# Recognition of a Bacillaceae DUF2993 protein by a helical minibinder

The starting design was an 88-residue helical minibinder set against a DUF2993 domain-containing protein from Bacillaceae. All structures and outcomes described here were predicted by a structural model, and none was verified by measurement.

Target sequence: MDFFDKIKSGINRVKDSDGIPVPITADMLQRVLKRNEKLQEVVVEIKKGEIIVTGKAEADLKVAKKDVSFSITLQPVRMKGRELIFKIAKLKPLNLSILNKRIFDKPPHLTYQSGHIRIDFNSWDLVRKIPVGKIKSYQLGEGKIVVMVGV

Starting binder sequence: MSEEEKKEIKEIEEIIKEYEKKYDKEIAKLLLKLLRKNKKFFVKESLKAIKKNLKKAVESKNEEERKFFIAATFFLLGEFPADASLLL

Helix 4 of the binder supplied most of the interface. Its Phe68 lay against target Ile20 and Gly150, its Phe75 among aliphatic side chains of the target's strands, and its Leu86 beside target Ile119 and Trp124. Helix 2 covered target Leu126, Lys129 and Ile130, while the start of helix 3 met target Met28. This design served as the first running best.

## 1. p.Ile70Met + p.Ala82Trp

In helix 4, binder Ile70 grazed target Val132, and binder Ala82 rested on target Trp124. The pair of substitutions was expected to leave affinity about intact, and was not carried forward. Met70 remained marginal, while Trp82 found no steady partner, suggesting that the extra bulk was accommodated without being put to use.

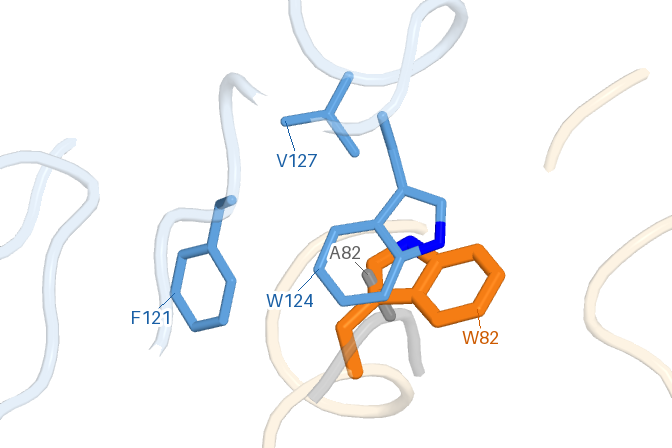
p.Ala82Trp, with the old side chain in gray, the new one in orange, and target Phe121, Trp124 and Val127 in blue. Each close-up shows one of several predicted models, with close polar atoms joined by dashes; the text goes by what most predictions agree on, which may be fewer bonds.

## 2. p.Leu30Lys + p.Glu45Asp

Binder Leu30, in helix 2, lay against target Lys129 and Ile130. Binder Glu45, in helix 3, touched target Met28 near the like-charged Asp27. The substitutions probably impaired binding severely, according to the model, and were discarded. No reliable pose emerged. A lysine beside target Lys129 may have replaced nonpolar contact with repulsion, though neither change was tested alone.

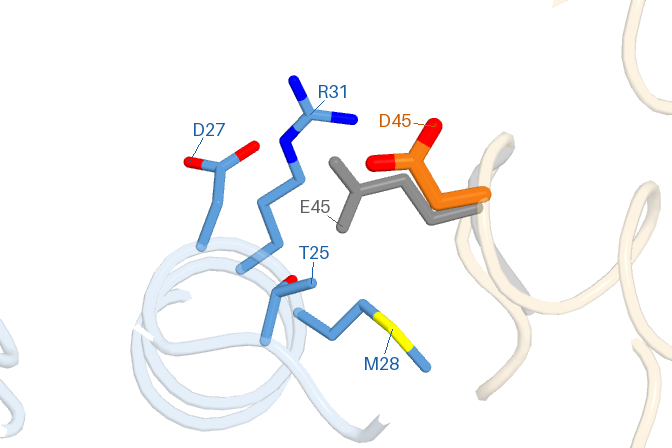
p.Glu45Asp laid onto the earlier pose, with target Thr25, Asp27, Met28 and Arg31.

## 3. p.Glu64Pro + p.Ile70Glu

Binder Glu64 and Ile70, both in helix 4, only brushed target Val14 and Val132, respectively. The predicted interaction suffered greatly, and the starting design stood. The mutant could not be placed with confidence. Such light contacts hardly explained the loss; proline or the new charge may have disturbed the binder's own fold.

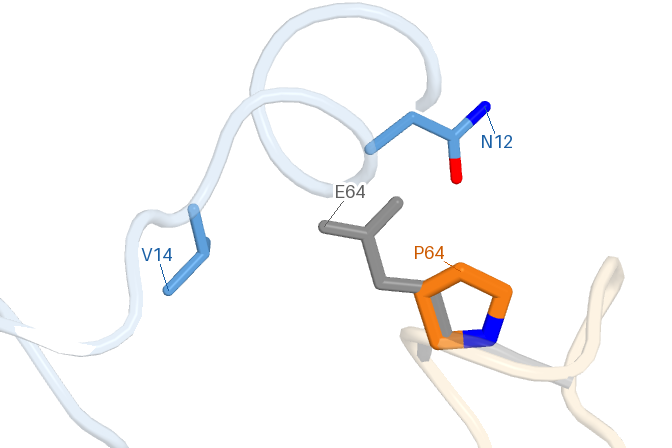
p.Glu64Pro superimposed on the earlier pose, with target Asn12 and Val14.

## 4. p.Lys37Phe + p.Phe80Arg

Binder Lys37, in helix 2, leaned on target Leu126, and binder Phe80, in helix 4, sat among target Ile24, Met28 and Leu29. The pair seemed to hurt modelled binding badly and was dropped. Its placement was uncertain. Bringing arginine into a nonpolar patch was a plausible cause, since burying a charge is costly, but Phe37 may have contributed.

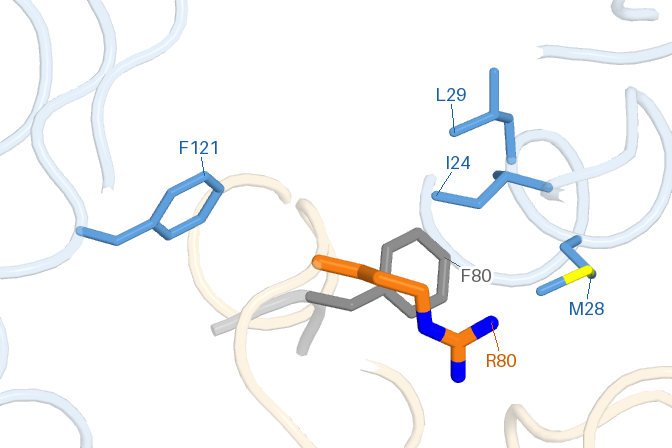
p.Phe80Arg with target Ile24, Met28, Leu29 and Phe121.

## 5. p.Ala82Val

Binder Ala82 presented its methyl group to target Trp124. The mutant was predicted to perform worse than the running best and was set aside. Val82 lost that contact and only skimmed target Val32. Size alone was an unlikely cause, as tryptophan had been tolerated in mutant 1; valine's β-branching may have suited the helix poorly.

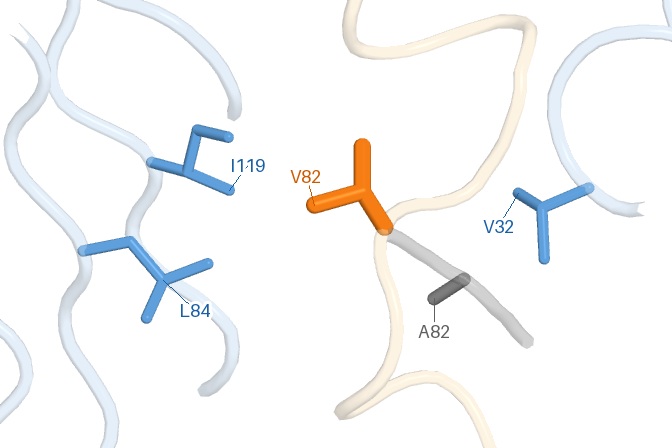
p.Ala82Val, the old binder laid onto the new pose, with target Val32, Leu84 and Ile119.

## 6. p.Leu34Lys + p.Phe75Leu

Binder Leu34, in helix 2, covered target Leu126 and Ile130, while binder Phe75 reached target Val22, Ile24, Ile135, Val147 and Val149. The computed strength of binding shrank sharply, and neither substitution was kept. The model found no dependable arrangement. A charge on one hydrophobic patch, incomplete filling of the other, or both could have been responsible.

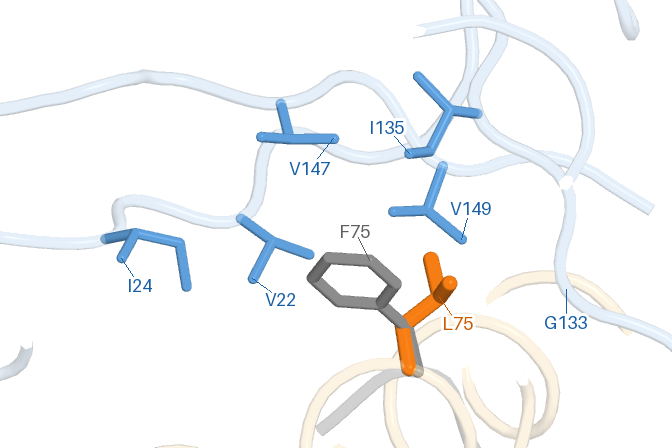
p.Phe75Leu laid onto the earlier pose, with target Val22, Ile24, Ile135, Val147 and Val149.

## 7. p.Ile70Ala + p.Leu86Met

Binder Ile70 lay at the fringe of target Val132, whereas binder Leu86 nestled against target His109, Leu110, Ile119 and Trp124. These substitutions were expected to lower affinity greatly and were rejected. The pose was unresolved. Flexible methionine may have fitted less well than leucine, or alanine may have removed support within the binder.

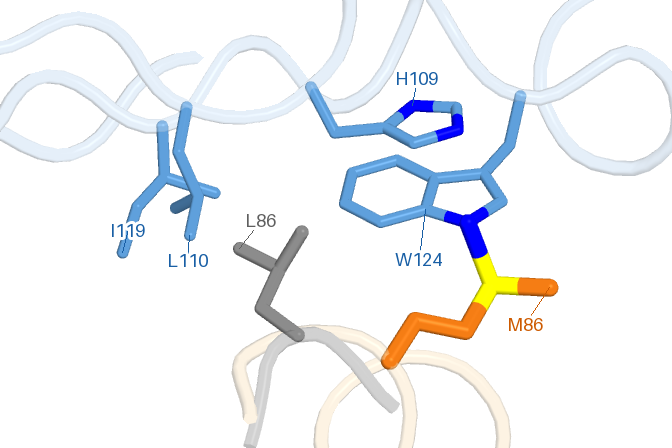
p.Leu86Met with target His109, Leu110, Ile119 and Trp124.

## 8. p.Ala49Phe + p.Glu79Phe

Binder Ala49, in helix 3, had no lasting target contact. Binder Glu79, in helix 4, touched target Phe121 and formed a salt bridge with target Arg82. Judging by the prediction, the pair probably improved binding greatly, and the mutant became the running best.

Phe49 reached target Val22 and Pro23. Phe79 retained contact with target Arg82 and Phe121 and extended to Val127, Ile130 and Gly133. The added nonpolar burial apparently outweighed the lost salt bridge, although the share of each ring remained unknown.

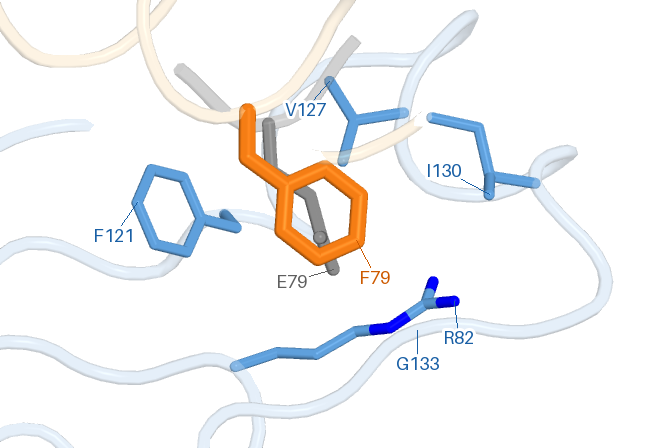
p.Glu79Phe with target Arg82, Phe121, Val127, Ile130 and Gly133.

## 9. p.Asn53Pro + p.Phe74Trp

Binder Asn53, in helix 3, grazed target Ile20, and binder Phe74, in helix 4, lay on the target loop from Ile130 to Val132. The modelled interaction suffered, so the mutant was not retained. The pose shifted: Pro53 met target Phe4, while Trp74 moved toward target Arg82 and Phe121 and hydrogen-bonded to the backbone of Val127. A helix distorted by proline, or the larger ring, may have forced a less favorable seating.

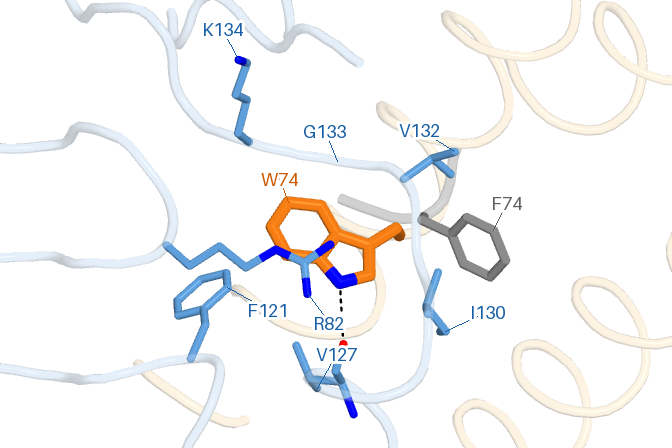
p.Phe74Trp with target Arg82, Phe121, Val127, Ile130 and Val132.

## 10. p.Ser46Thr

Binder Ser46, in helix 3, rested against target Met28. The substitution seemed not to matter for predicted binding, and serine stayed. Thr46 made only glancing contact with that methionine, suggesting that its extra methyl group found little to fill.

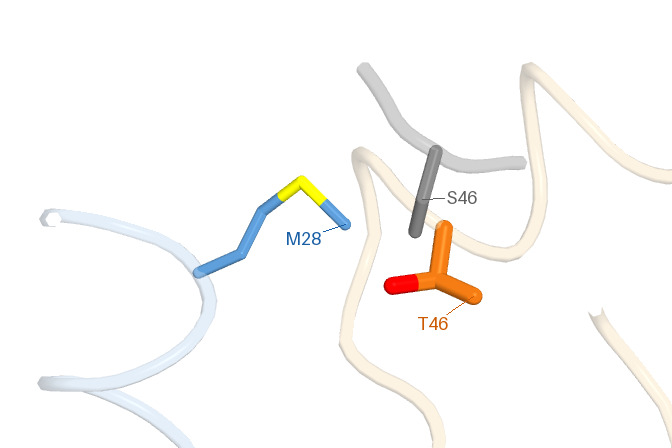
p.Ser46Thr beside target Met28.

## 11. p.Lys37Glu

Binder Lys37 lay along target Leu126. The mutant was computed to perform better than the running best and replaced it. Glu37 scarcely reached the leucine, so direct contact did not explain the gain. Elsewhere, binder Glu45 gained contact with target Met28, and binder Ala82 with target Phe121. The charge reversal may have eased repulsion between lysine-rich helix 2 and target Lys129.

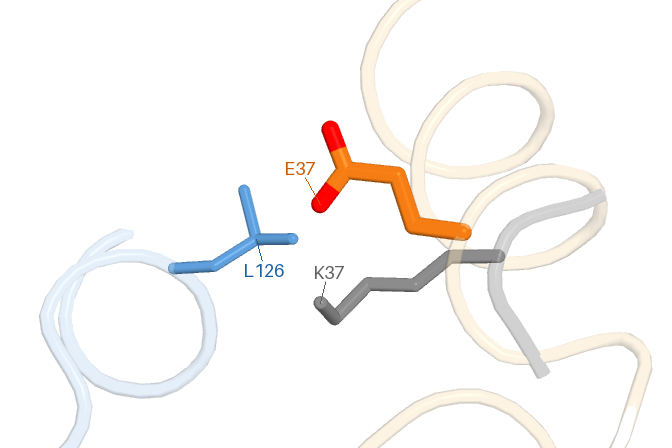
p.Lys37Glu beside target Leu126.

## 12. p.Asn62Asp

Binder Asn62 occupied a loop without a steady target partner. The predicted strength of binding persisted at about the same level, and the substitution was not adopted. Asp62 touched target Ile11 and formed a salt bridge with target Lys15, perhaps gaining little more than it cost to strip water from the charges.

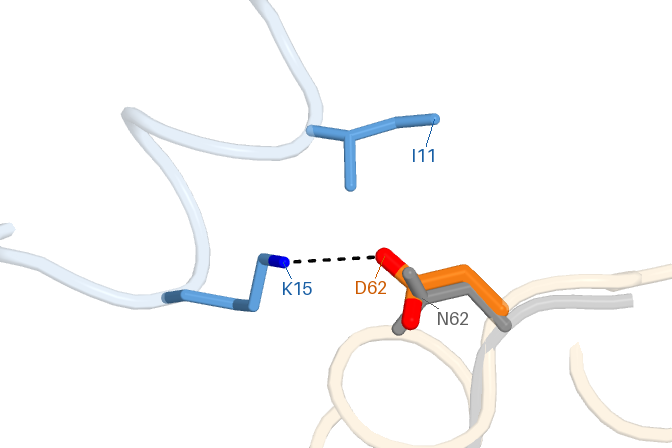
p.Asn62Asp with target Ile11 and Lys15.

## 13. p.Leu76Phe

Binder Leu76, in helix 4, contacted target Val22. The substitution was expected to leave affinity essentially unchanged, and leucine remained. Phe76 additionally reached target Met28, but binder Phe75 lost target Ile135 and Val147, and binder Phe80 lost target Ile24. The new ring apparently gained at its neighbors' expense.

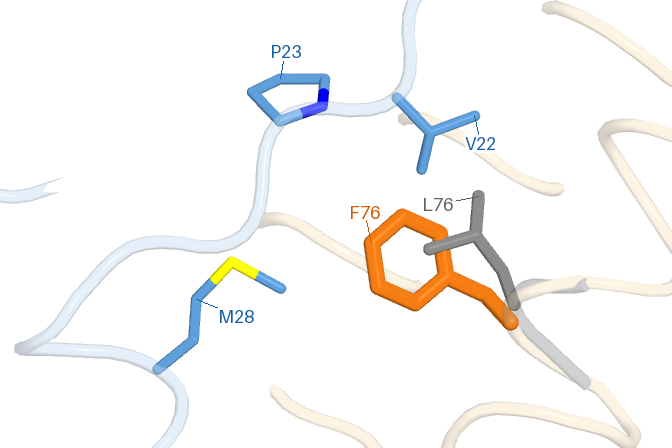
p.Leu76Phe with target Val22, Pro23 and Met28.

## 14. p.Phe68Leu + p.Phe79Pro

Binder Phe68 covered target Gly19, Ile20, Gly150 and Val151, while binder Phe79 spanned target Arg82, Phe121, Val127, Ile130 and Gly133. In the model, the pair probably impaired binding severely, and it was discarded. Leu68 lost target Gly19, and Pro79 kept only target Phe121 and Val127. Reduced coverage was a likely cause, perhaps compounded by proline interrupting the backbone hydrogen bonds of helix 4.

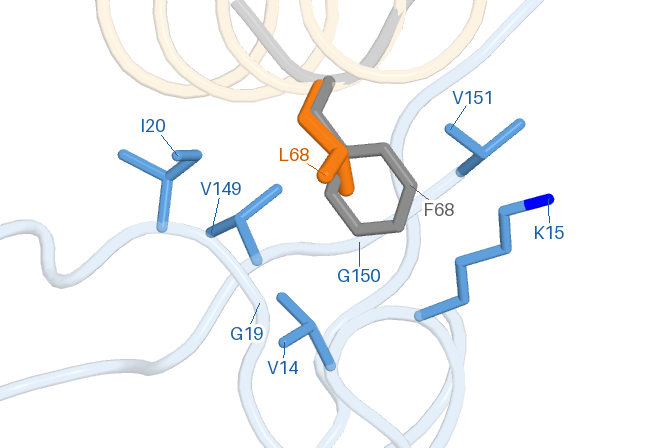
p.Phe68Leu with target Gly19, Ile20, Gly150 and Val151.

## 15. p.Phe80Trp + p.Asp83Leu

In helix 4, binder Phe80 met target Ile24, Leu29 and Val32, and binder Asp83 lay against target Phe121. The predicted interaction benefited, making this mutant the running best. Trp80 kept the old ring's partners and added target Met28, while Leu83 stayed on target Phe121. A broader ring and a nonpolar replacement for the carboxylate both plausibly suited this hydrophobic surface, but their effects were not separated.

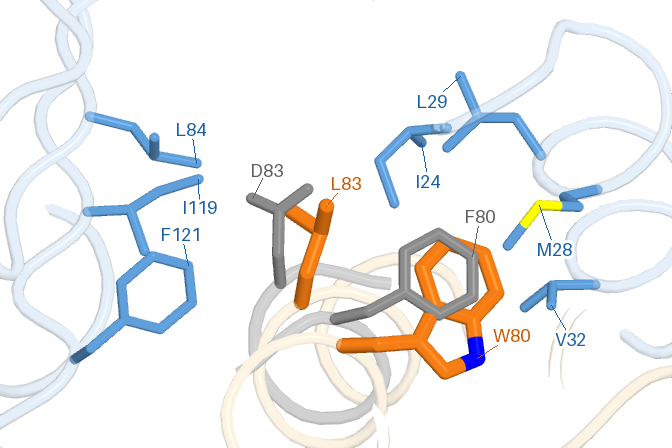
p.Phe80Trp + p.Asp83Leu with target Ile24, Met28, Leu29, Val32 and Phe121.

## 16. p.Glu64Gln + p.Ala84Pro

Toward opposite ends of helix 4, binder Glu64 touched target Lys15 and binder Ala84 touched target Val32. The pair seemed to hurt computed binding and was dropped. Gln64 had no stable partner. Pro84 remained on target Val32, but binder Trp80 lost it. Weaker attraction to the lysine, or distortion of the helix by proline, could have accounted for the decline.

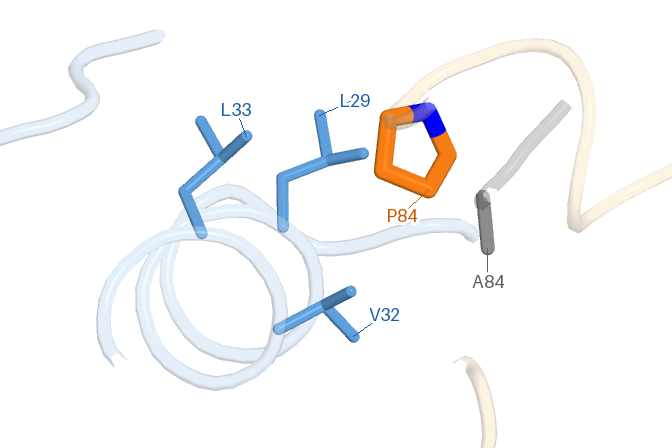
p.Ala84Pro with target Leu29, Val32 and Leu33.

## 17. p.Glu45Lys + p.Leu88Asn

Binder Glu45 hydrogen-bonded to target Thr25 and touched target Met28, close to Asp27. The binder's terminal Leu88 rested on target Val32 and Arg35, with a backbone hydrogen bond to target Asn36. The mutant was predicted to perform on par with the running best and was not adopted. Lys45 kept only target Met28, and Asn88 made faint contacts. Relief of repulsion from target Asp27 may have offset these losses, or the contacts may have mattered little.

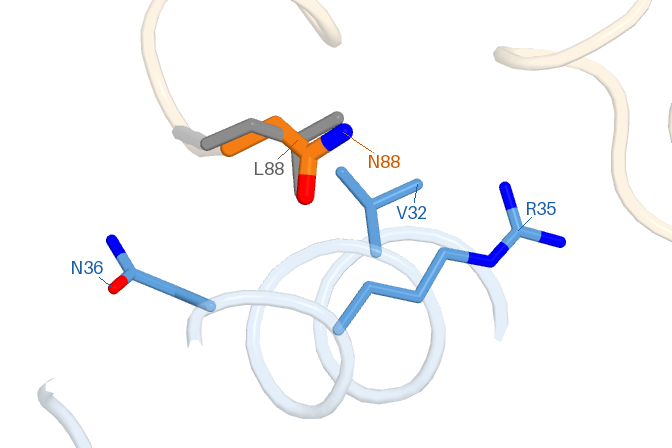
p.Leu88Asn with target Val32, Arg35 and Asn36.

## The final design and the target's preferences

Mutant 15 was the best overall, carrying p.Lys37Glu + p.Ala49Phe + p.Glu79Phe + p.Phe80Trp + p.Asp83Leu. It was predicted to bind far better than the starting design, through a confidently modelled interface.

Final binder sequence: MSEEEKKEIKEIEEIIKEYEKKYDKEIAKLLLKLLRENKKFFVKESLKFIKKNLKKAVESKNEEERKFFIAATFFLLGFWPALASLLL

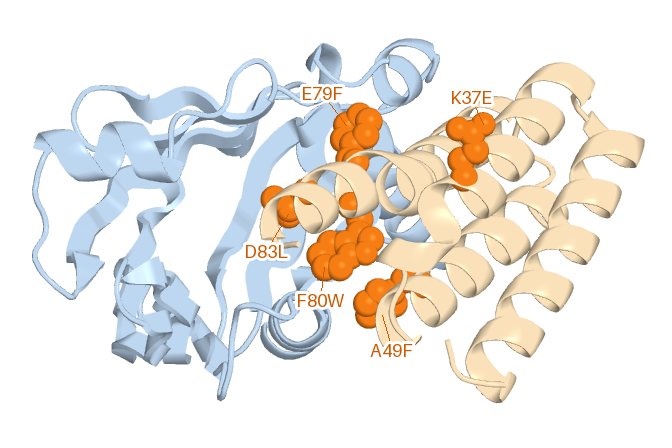
The final complex, with the target in pale blue, the binder in pale orange, and side chains that differ from the start as orange spheres.

The predictions favored an intact helix 4 with a broad hydrophobic face. Binder Phe68, Phe74 and Phe75 covered the target's strands and loops around Ile20, Val22 and Val132, and binder Leu86 met target Ile119 and Trp124. Gains came from phenylalanines at binder positions 49 and 79 together, facing target Pro23 and Phe121, and from tryptophan at 80 together with leucine at 83. On helix 2, the preferred design kept leucines at 30 and 34 against target Ile130, with glutamate rather than lysine at 37.

The predictions argued against valine at binder position 82. Less certainly, because the evidence came from paired substitutions, they disfavored proline within helices, positive charge at 30, 34 or 80, smaller side chains at 68 or 75, alanine or glutamate at 70, tryptophan at 74 and methionine at 86. A peripheral salt bridge, or a ring that displaced its neighbors' contacts, brought no predicted advantage.